The binder covers a mixed surface on a polyhydroxyalkanoic acid system protein from an unclassified Bacteroidota organism. Helical segments of the target present a largely hydrophobic patch, bordered by arginines, asparagines and a stretch of strand and loop rich in lysine and glycine. Every structure and binding outcome here is computed, not measured.

Target sequence: MADVDITQPHAMSRANAKVAIERVAQDLEAQYGIPYHWDGDTLRFKGKGADGHLDVTDDAARLSIGLNFLLRNTVGADRIRREAEQMLEKHLAQEA

Starting minibinder, 87 residues: NKMSAKELVEEFKKLKEEAKEKGISFDEFLAAQFLFLRSMNKKAKEELKKIVGKMEELVKLFKENPEDYSDEEAEVVAALIEVLKNQ

In silico complex, binder last:
């Protein structure tokens, strides 16, 4: 079971949702050095003690993150989940 | 809330396996992780200090009773000693 599991609904097109998600991933890569790549409609990432994927469908983004011992016991899964929920809600619920 | 020495060794063993899967030495992997966490935010830095303190306590306990640890566990502790030299 992943340490963080989020399903964020969206009302965008799948293509626009992917653009929004990639902008977040680009910012995280620039800020934290976490590389990512797309596998079809799944964004995959691995690095800095966090690894996982985000599946983009026509109506939702589903995020799964595994955390290593150090991340779980320094930053914490609850904080990472809250920040991820806020980022997804902001970038996917805002259609502007 | 308190993690035993044996439980802590097991958690670092899992990190050693993660480093192996990524093709990175365990020492280098831990050093990079500590640097990253120290740079993230004040809370993460403070929590990492607590983990480093637990690592120091584990090393002390190991040195006092090395026969209580398997060879595999001793290898993990030896790598932690190396990481602590640079902290």
């Amino acid at each position: 079971m992943a340490d963080v599991d989020i399903t964020q609904p969206h009302a965008m097109s799948r293509a626009n949702a992917k653009v929004a998600i990639e902008r977040v991933a680009q910012d995280l890569e620039a800020q934290y050095g976490i590389p990512y790549h797309w596998d079809g409609d799944t964004l995959r990432f691995k690095g800095k003690g966090a690894d996982g994927h985000l599946d983009v469908t026509d109506d939702a983004a589903r995020l799964s993150i595994g955390l290593n011992f150090l991340l779980r016991n320094t930053v914490g899964a609850d904080r990472i989940r809250r920040e991820a929920e806020q980022m997804l809600e902001k970038h996917l619920a805002q259609e502007a | 809330n308190k993690m035993s020495a044996k439980e802590l060794v097991e958690e670092f063993k899992k990190l050693k396996e993660e480093a192996k899967e990524k093709g990175i030495s365990f020492d280098e992997f831990l050093a990079a992780q500590f640097l990253f966490l120290r740079s993230m935010n004040k809370k993460a830095k403070e929590e990492l200090k607590k983990i480093v303190g637990k690592m120091e306590e584990l090393v002390k306990l190991f040195k006092e009773n090395p026969e209580d640890y398997s060879d595999e566990e001793a290898e993990v502790v030896a790598a932690l000693i190396e990481v602590l030299k640079n902290q």

The binder's first helix lies against target Phe69, its second against Leu70 and Tyr32, and its third against Thr74. Each mutant is built on, and compared with, the best design so far, called the incumbent.

## Mutant 1: L37F

Binder Leu37, in helix 2, packs against target Leu70 and Thr74. The model predicts impaired binding for L37F. The phenylalanine keeps Leu70 but exchanges Thr74 for Leu71, suggesting that a rigid ring fits this space less well than leucine. The starting design stays.

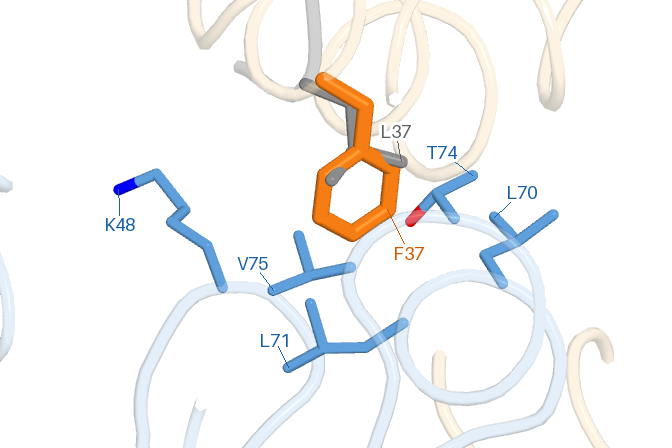
L37F near target Leu70, Leu71 and Thr74, with the old side chain gray, the new one orange and target residues blue. In every panel, a dashed line is a polar contact in that particular model; the text follows the consensus of the predictions, so the two can differ.

## Mutant 2: K22W+K42E

Binder Lys22, in helix 1, rests against target Lys46, while Lys42, in helix 3, has no lasting target contact. The K22W+K42E mutant is predicted to bind more strongly and becomes the incumbent. Trp22 lies on target Gly47, binder Glu21 gains a salt bridge to target Lys46, and Glu42 stays off the interface. Glycine leaves backbone exposed for a flat ring to cover, and both substitutions remove positive charge from a binder facing lysines. Either could contribute.

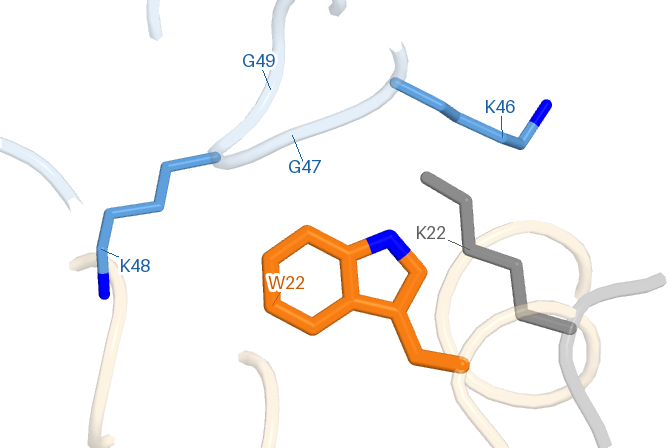
K22W beside target Lys46, Gly47, Lys48 and Gly49.

## Mutant 3: E11L

Binder Glu11, in helix 1, packs on target Phe69 and forms a salt bridge with Arg72. Following E11L, the binder is expected to bind far less tightly. Leucine still meets Phe69 but cannot pair with arginine. Binder Met3 and Leu8 lose target Phe69, and binder Ile51 loses target Asn73. New contacts from binder Leu15, Glu18 and Phe29 do not compensate, so the salt bridge may hold this end of the helix in register. Glu11 is retained.

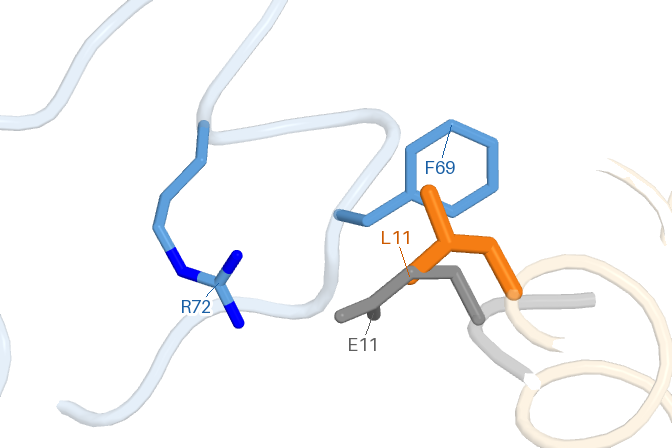
E11L with target Phe69 and Arg72.

## Mutant 4: A31L

Binder Ala31, in helix 2, makes no steady contact with the target. The A31L mutant is predicted to bind better and is carried forward. Leu31 also stays clear of the target, but binder Leu15 now reaches target Phe69. The benefit is probably indirect, perhaps through firmer packing within the binder.

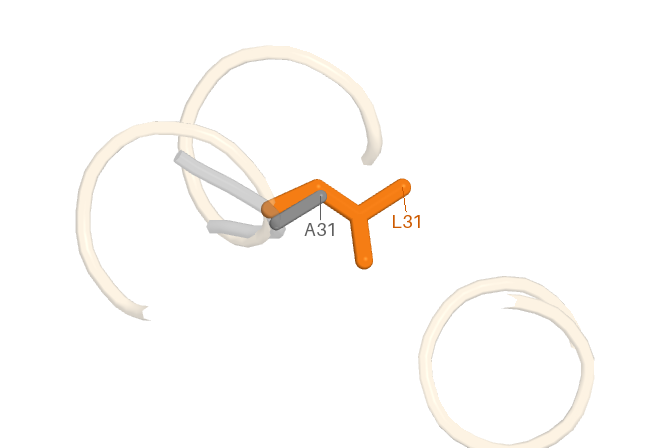
A31L, with no target residue close enough to be drawn.

## Mutant 5: E47K

Binder Glu47, in helix 3, leans on target Thr74. Under E47K, predicted affinity holds steady, and the incumbent stands. Lysine makes the same contact despite its opposite charge, which suggests that the carbon stem of the side chain matters more than its tip.

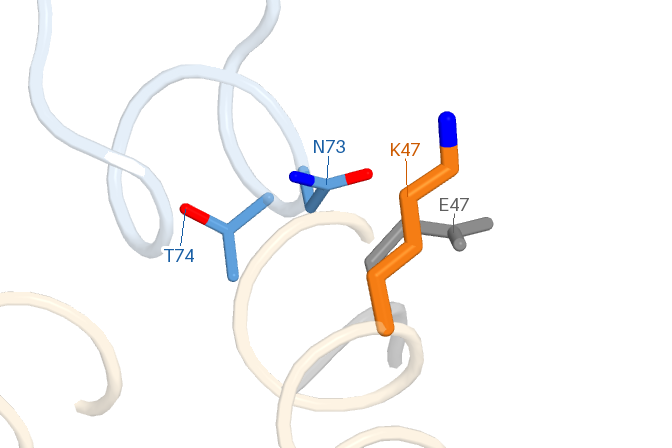
E47K next to target Asn73 and Thr74.

## Mutant 6: A44Y

Binder Ala44, in helix 3, also sits against target Thr74. Grafting A44Y onto the incumbent greatly loosens its modelled grip. Tyrosine keeps Thr74, adds Val75 and Arg79, and hydrogen-bonds to the arginine. Meanwhile binder Met40 loses target Tyr32, and binder Trp22 loses target Lys46, which it touches in the incumbent. The ring may act as a wedge, gaining local contacts at the expense of the overall fit. Alanine stays.

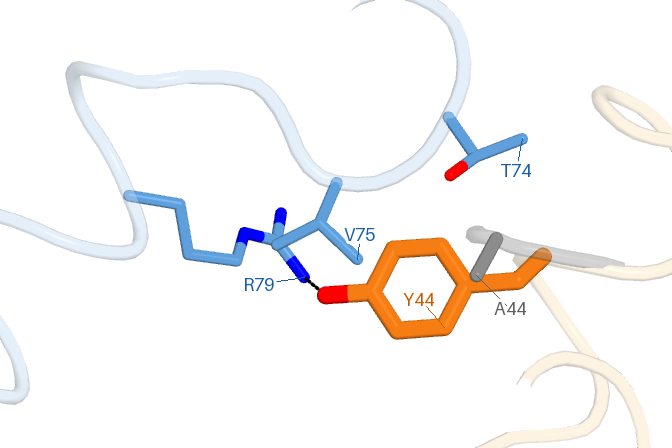
A44Y among target Thr74, Val75 and Arg79.

## Mutant 7: E47D

This substitution shortens binder Glu47, which packs on target Thr74, while keeping its charge. The model's output for E47D is impaired binding, and it is dropped. Aspartate still touches Thr74, but binder Leu15 loses target Phe69. Since lysine is tolerated, the likely costs are the shorter stem and aspartate's poorer suitability for a helix.

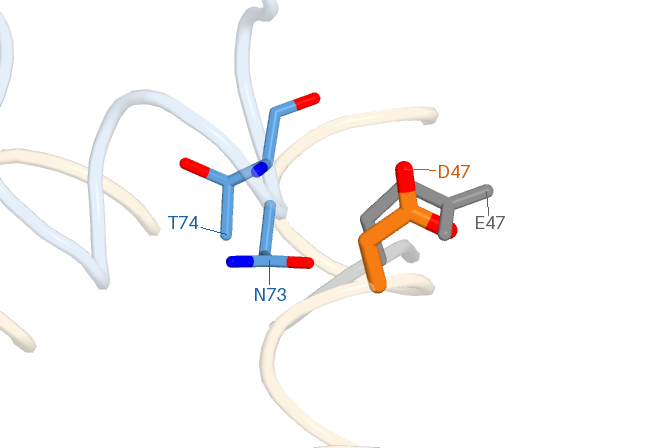
E47D next to target Asn73 and Thr74.

## Mutant 8: F29Q

Binder Phe29, in helix 2, only grazes target Asn68. The F29Q mutant is computed to bind less strongly than the incumbent and is set aside. Glutamine makes no stable target contact, binder Glu18 loses its hydrogen bond to target Asn68, and binder Leu15 slips off target Phe69. The ring may brace helix 1 in its binding position.

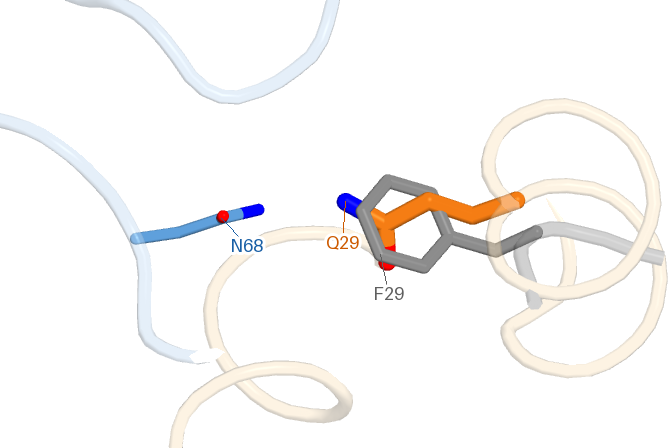
F29Q near target Asn68.

## Mutant 9: L8M+L48I

Binder Leu8, in helix 1, contacts target Phe69, and binder Leu48, in helix 3, contacts target Thr74. Following L8M+L48I, the binder is expected to bind less tightly, so both leucines remain. Met8 no longer holds Phe69, whereas Ile48 keeps Thr74. The lost contact is a plausible cause, but isoleucine's branching near the backbone could also strain the helix.

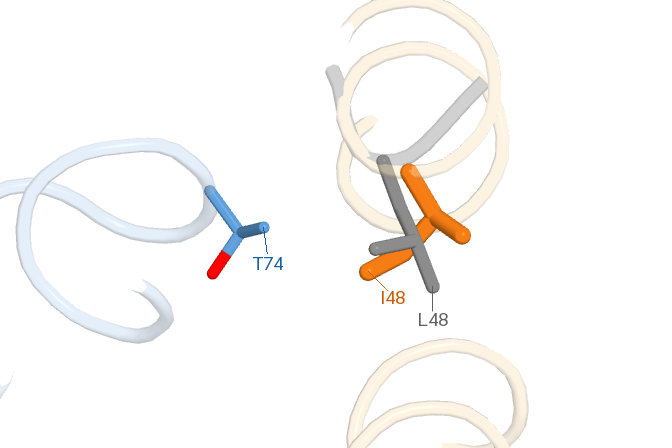
L48I beside target Thr74.

## Mutant 10: M40L+E47T

Binder Met40, in helix 2, spans target Tyr32 and Val75, and binder Glu47 lies on target Thr74. The M40L+E47T mutant is predicted to bind worse and is not kept. Leu40 merely brushes Val75, Thr47 still meets Thr74, and binder Leu37 loses target Leu70. Packing around helix 2 seems to loosen, although this pair alone cannot show which substitution is responsible.

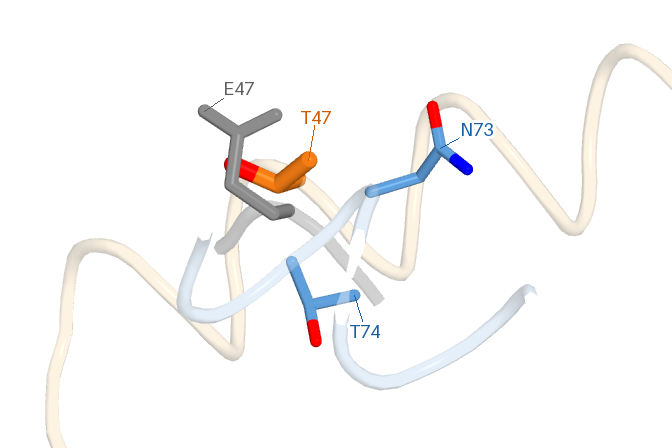
E47T next to target Asn73 and Thr74.

## Mutant 11: F34Y

Binder Phe34, in helix 2, packs against target Leu70. Under F34Y, predicted affinity falls sharply, and phenylalanine stays. The model cannot place the mutant on the target reliably, so there are no new contacts to interpret. The added hydroxyl may be forced into a tight, nonpolar space without a hydrogen-bond partner.

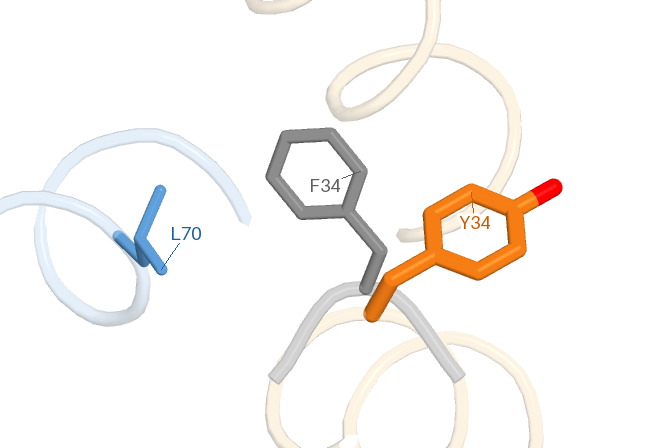
F34Y with target Leu70.

## Mutant 12: M40L

Binder Met40, which touches target Tyr32 and Val75, is now replaced on its own. Grafting M40L onto the incumbent improves its modelled grip, and this mutant takes over. Leucine keeps Tyr32 and gives up Val75, so added contacts do not explain the gain. A less flexible hydrophobic side chain may cost less to fix in place. The result also points to E47T, alone or through the combination, as the liability in mutant 10.

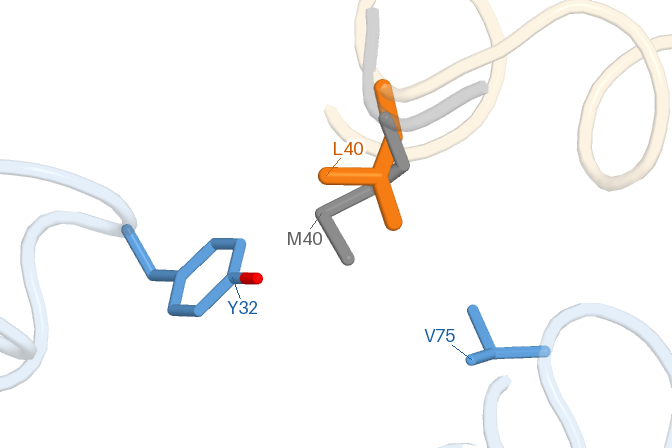
M40L with target Tyr32 and Val75.

## Mutant 13: A32E+N41S

Binder Ala32, in helix 2, has no persistent target contact, and binder Asn41, in the following loop, just skims target Arg79. The model predicts essentially unaltered binding for A32E+N41S, and the incumbent stands. Neither new side chain engages the target steadily. Both positions appear peripheral, though opposing effects could cancel.

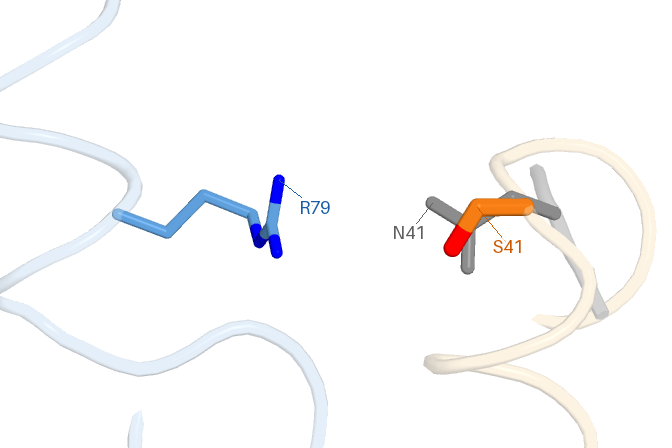
N41S near target Arg79.

## Mutant 14: L40N+E47S

Binder Leu40 rests on target Tyr32, and binder Glu47 on target Thr74. The L40N+E47S mutant is computed to bind less strongly and is discarded. Asn40 lets go of the target, while Ser47 keeps Thr74. Binder Phe36 and Leu37 lose target Lys48 and Leu70, respectively, although binder Glu18 gains a hydrogen bond to the backbone of target Gly49 and binder Ala44 touches target Thr74. Either the polar residue at 40 or the short one at 47 could weaken the packing.

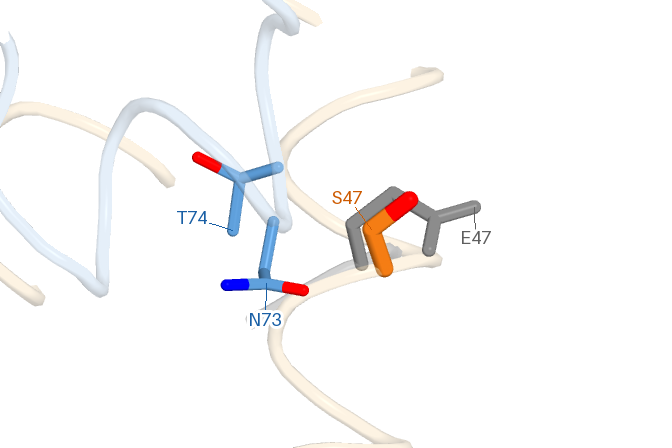
E47S next to target Asn73 and Thr74.

## Mutant 15: L8F+L37W

Binder Leu8 packs on target Phe69, and binder Leu37 on target Leu70 and Thr74. Following L8F+L37W, the binder is expected to bind far less tightly, and neither substitution is kept. No dependable bound arrangement emerges. Crowding by tryptophan would fit the earlier result with phenylalanine at 37, but L8F may share the blame.

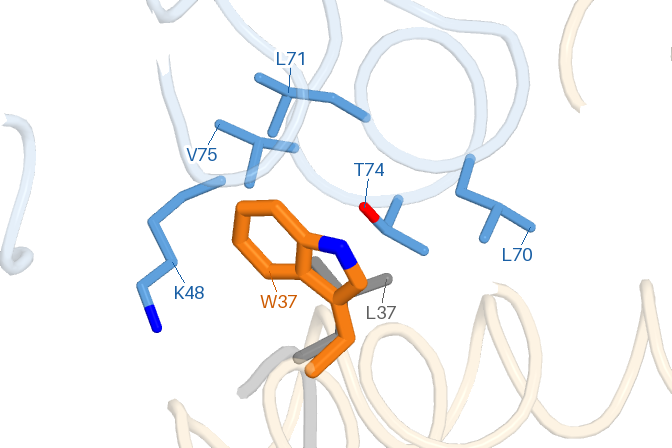
L37W with target Leu70, Leu71, Thr74 and Val75.

## Mutant 16: E18D

Binder Glu18, in helix 1, hydrogen-bonds to target Asn68. The E18D mutant is predicted to bind worse, so glutamate remains. Aspartate hardly reaches Asn68, and the hydrogen bond disappears. With the charge unchanged, the missing methylene is the likely cause.

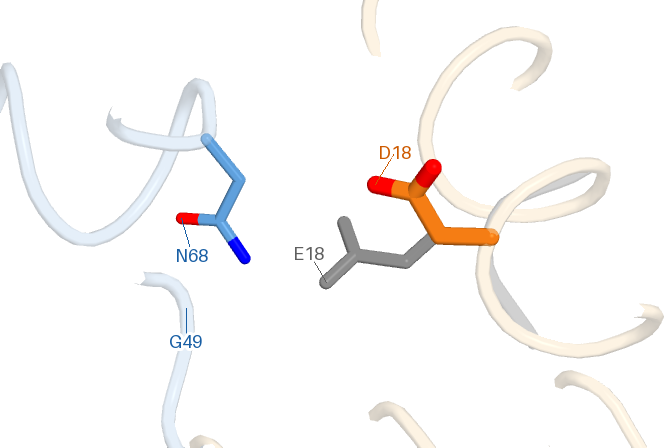
E18D near target Gly49 and Asn68.

## Mutant 17: L15Y

Binder Leu15, in helix 1, nestles against target Asn68, Phe69 and Leu70. Under L15Y, predicted affinity drops steeply, and leucine is retained. The model finds no trustworthy placement for this mutant. A long ring with a polar tip probably cannot fit the snug site that leucine fills.

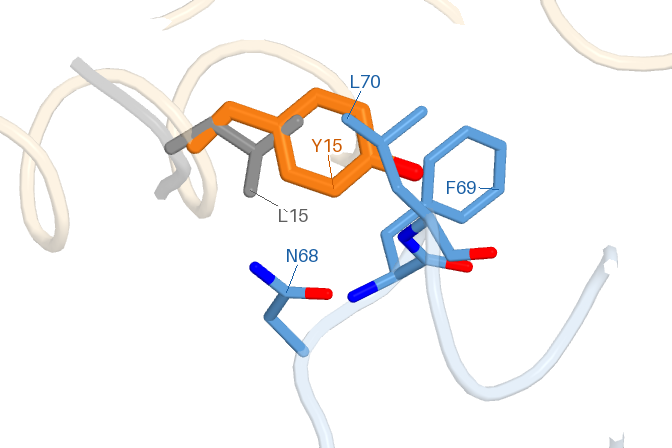
L15Y laid onto the earlier design's pose, with target Asn68, Phe69 and Leu70.

## The resulting design

The best design overall is mutant 12, which carries K22W+A31L+M40L+K42E. It is predicted to bind far better than the starting design, and its interface is modelled with confidence.

Final sequence: NKMSAKELVEEFKKLKEEAKEWGISFDEFLLAQFLFLRSLNEKAKEELKKIVGKMEELVKLFKENPEDYSDEEAEVVAALIEVLKNQ

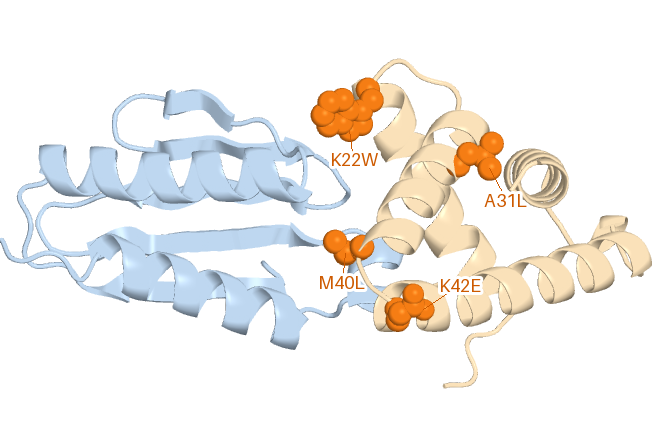
The whole final complex, with the target pale blue, the binder pale orange and the side chains that differ from the start as orange spheres.

## What this target wants

The predictions favor close hydrophobic packing around target Phe69, Leu70 and Thr74. Binder Met3, Leu8, Phe12 and Leu15 surround Phe69, while Leu15, Phe34, Leu37 and Ile51 cover Leu70, and Leu37 and Leu48 meet Thr74. At target Tyr32, beside binder Phe36, leucine at position 40 is preferred to methionine.

Around this patch, the predictions favor polar side chains with enough reach: binder Glu11 for target Arg72, and binder Glu18, alongside Gln33, for target Asn68. Binder position 47 appears to need a long side chain, of either charge. Binder Trp22 over target Lys46 and Gly47, with binder Glu21 pairing with that lysine, belongs to the favored design, though K22W is tested only together with K42E. Binder Phe29 and Leu31 seem to help from behind the interface.

The predictions argue against aromatic rings at binder positions 15, 37 and 44, a hydroxyl on Phe34, removing the charge at 11, shortening 18 or 47, and replacing the ring at 29 with glutamine. Extra contacts at one position are worth little if they displace the rest of the interface.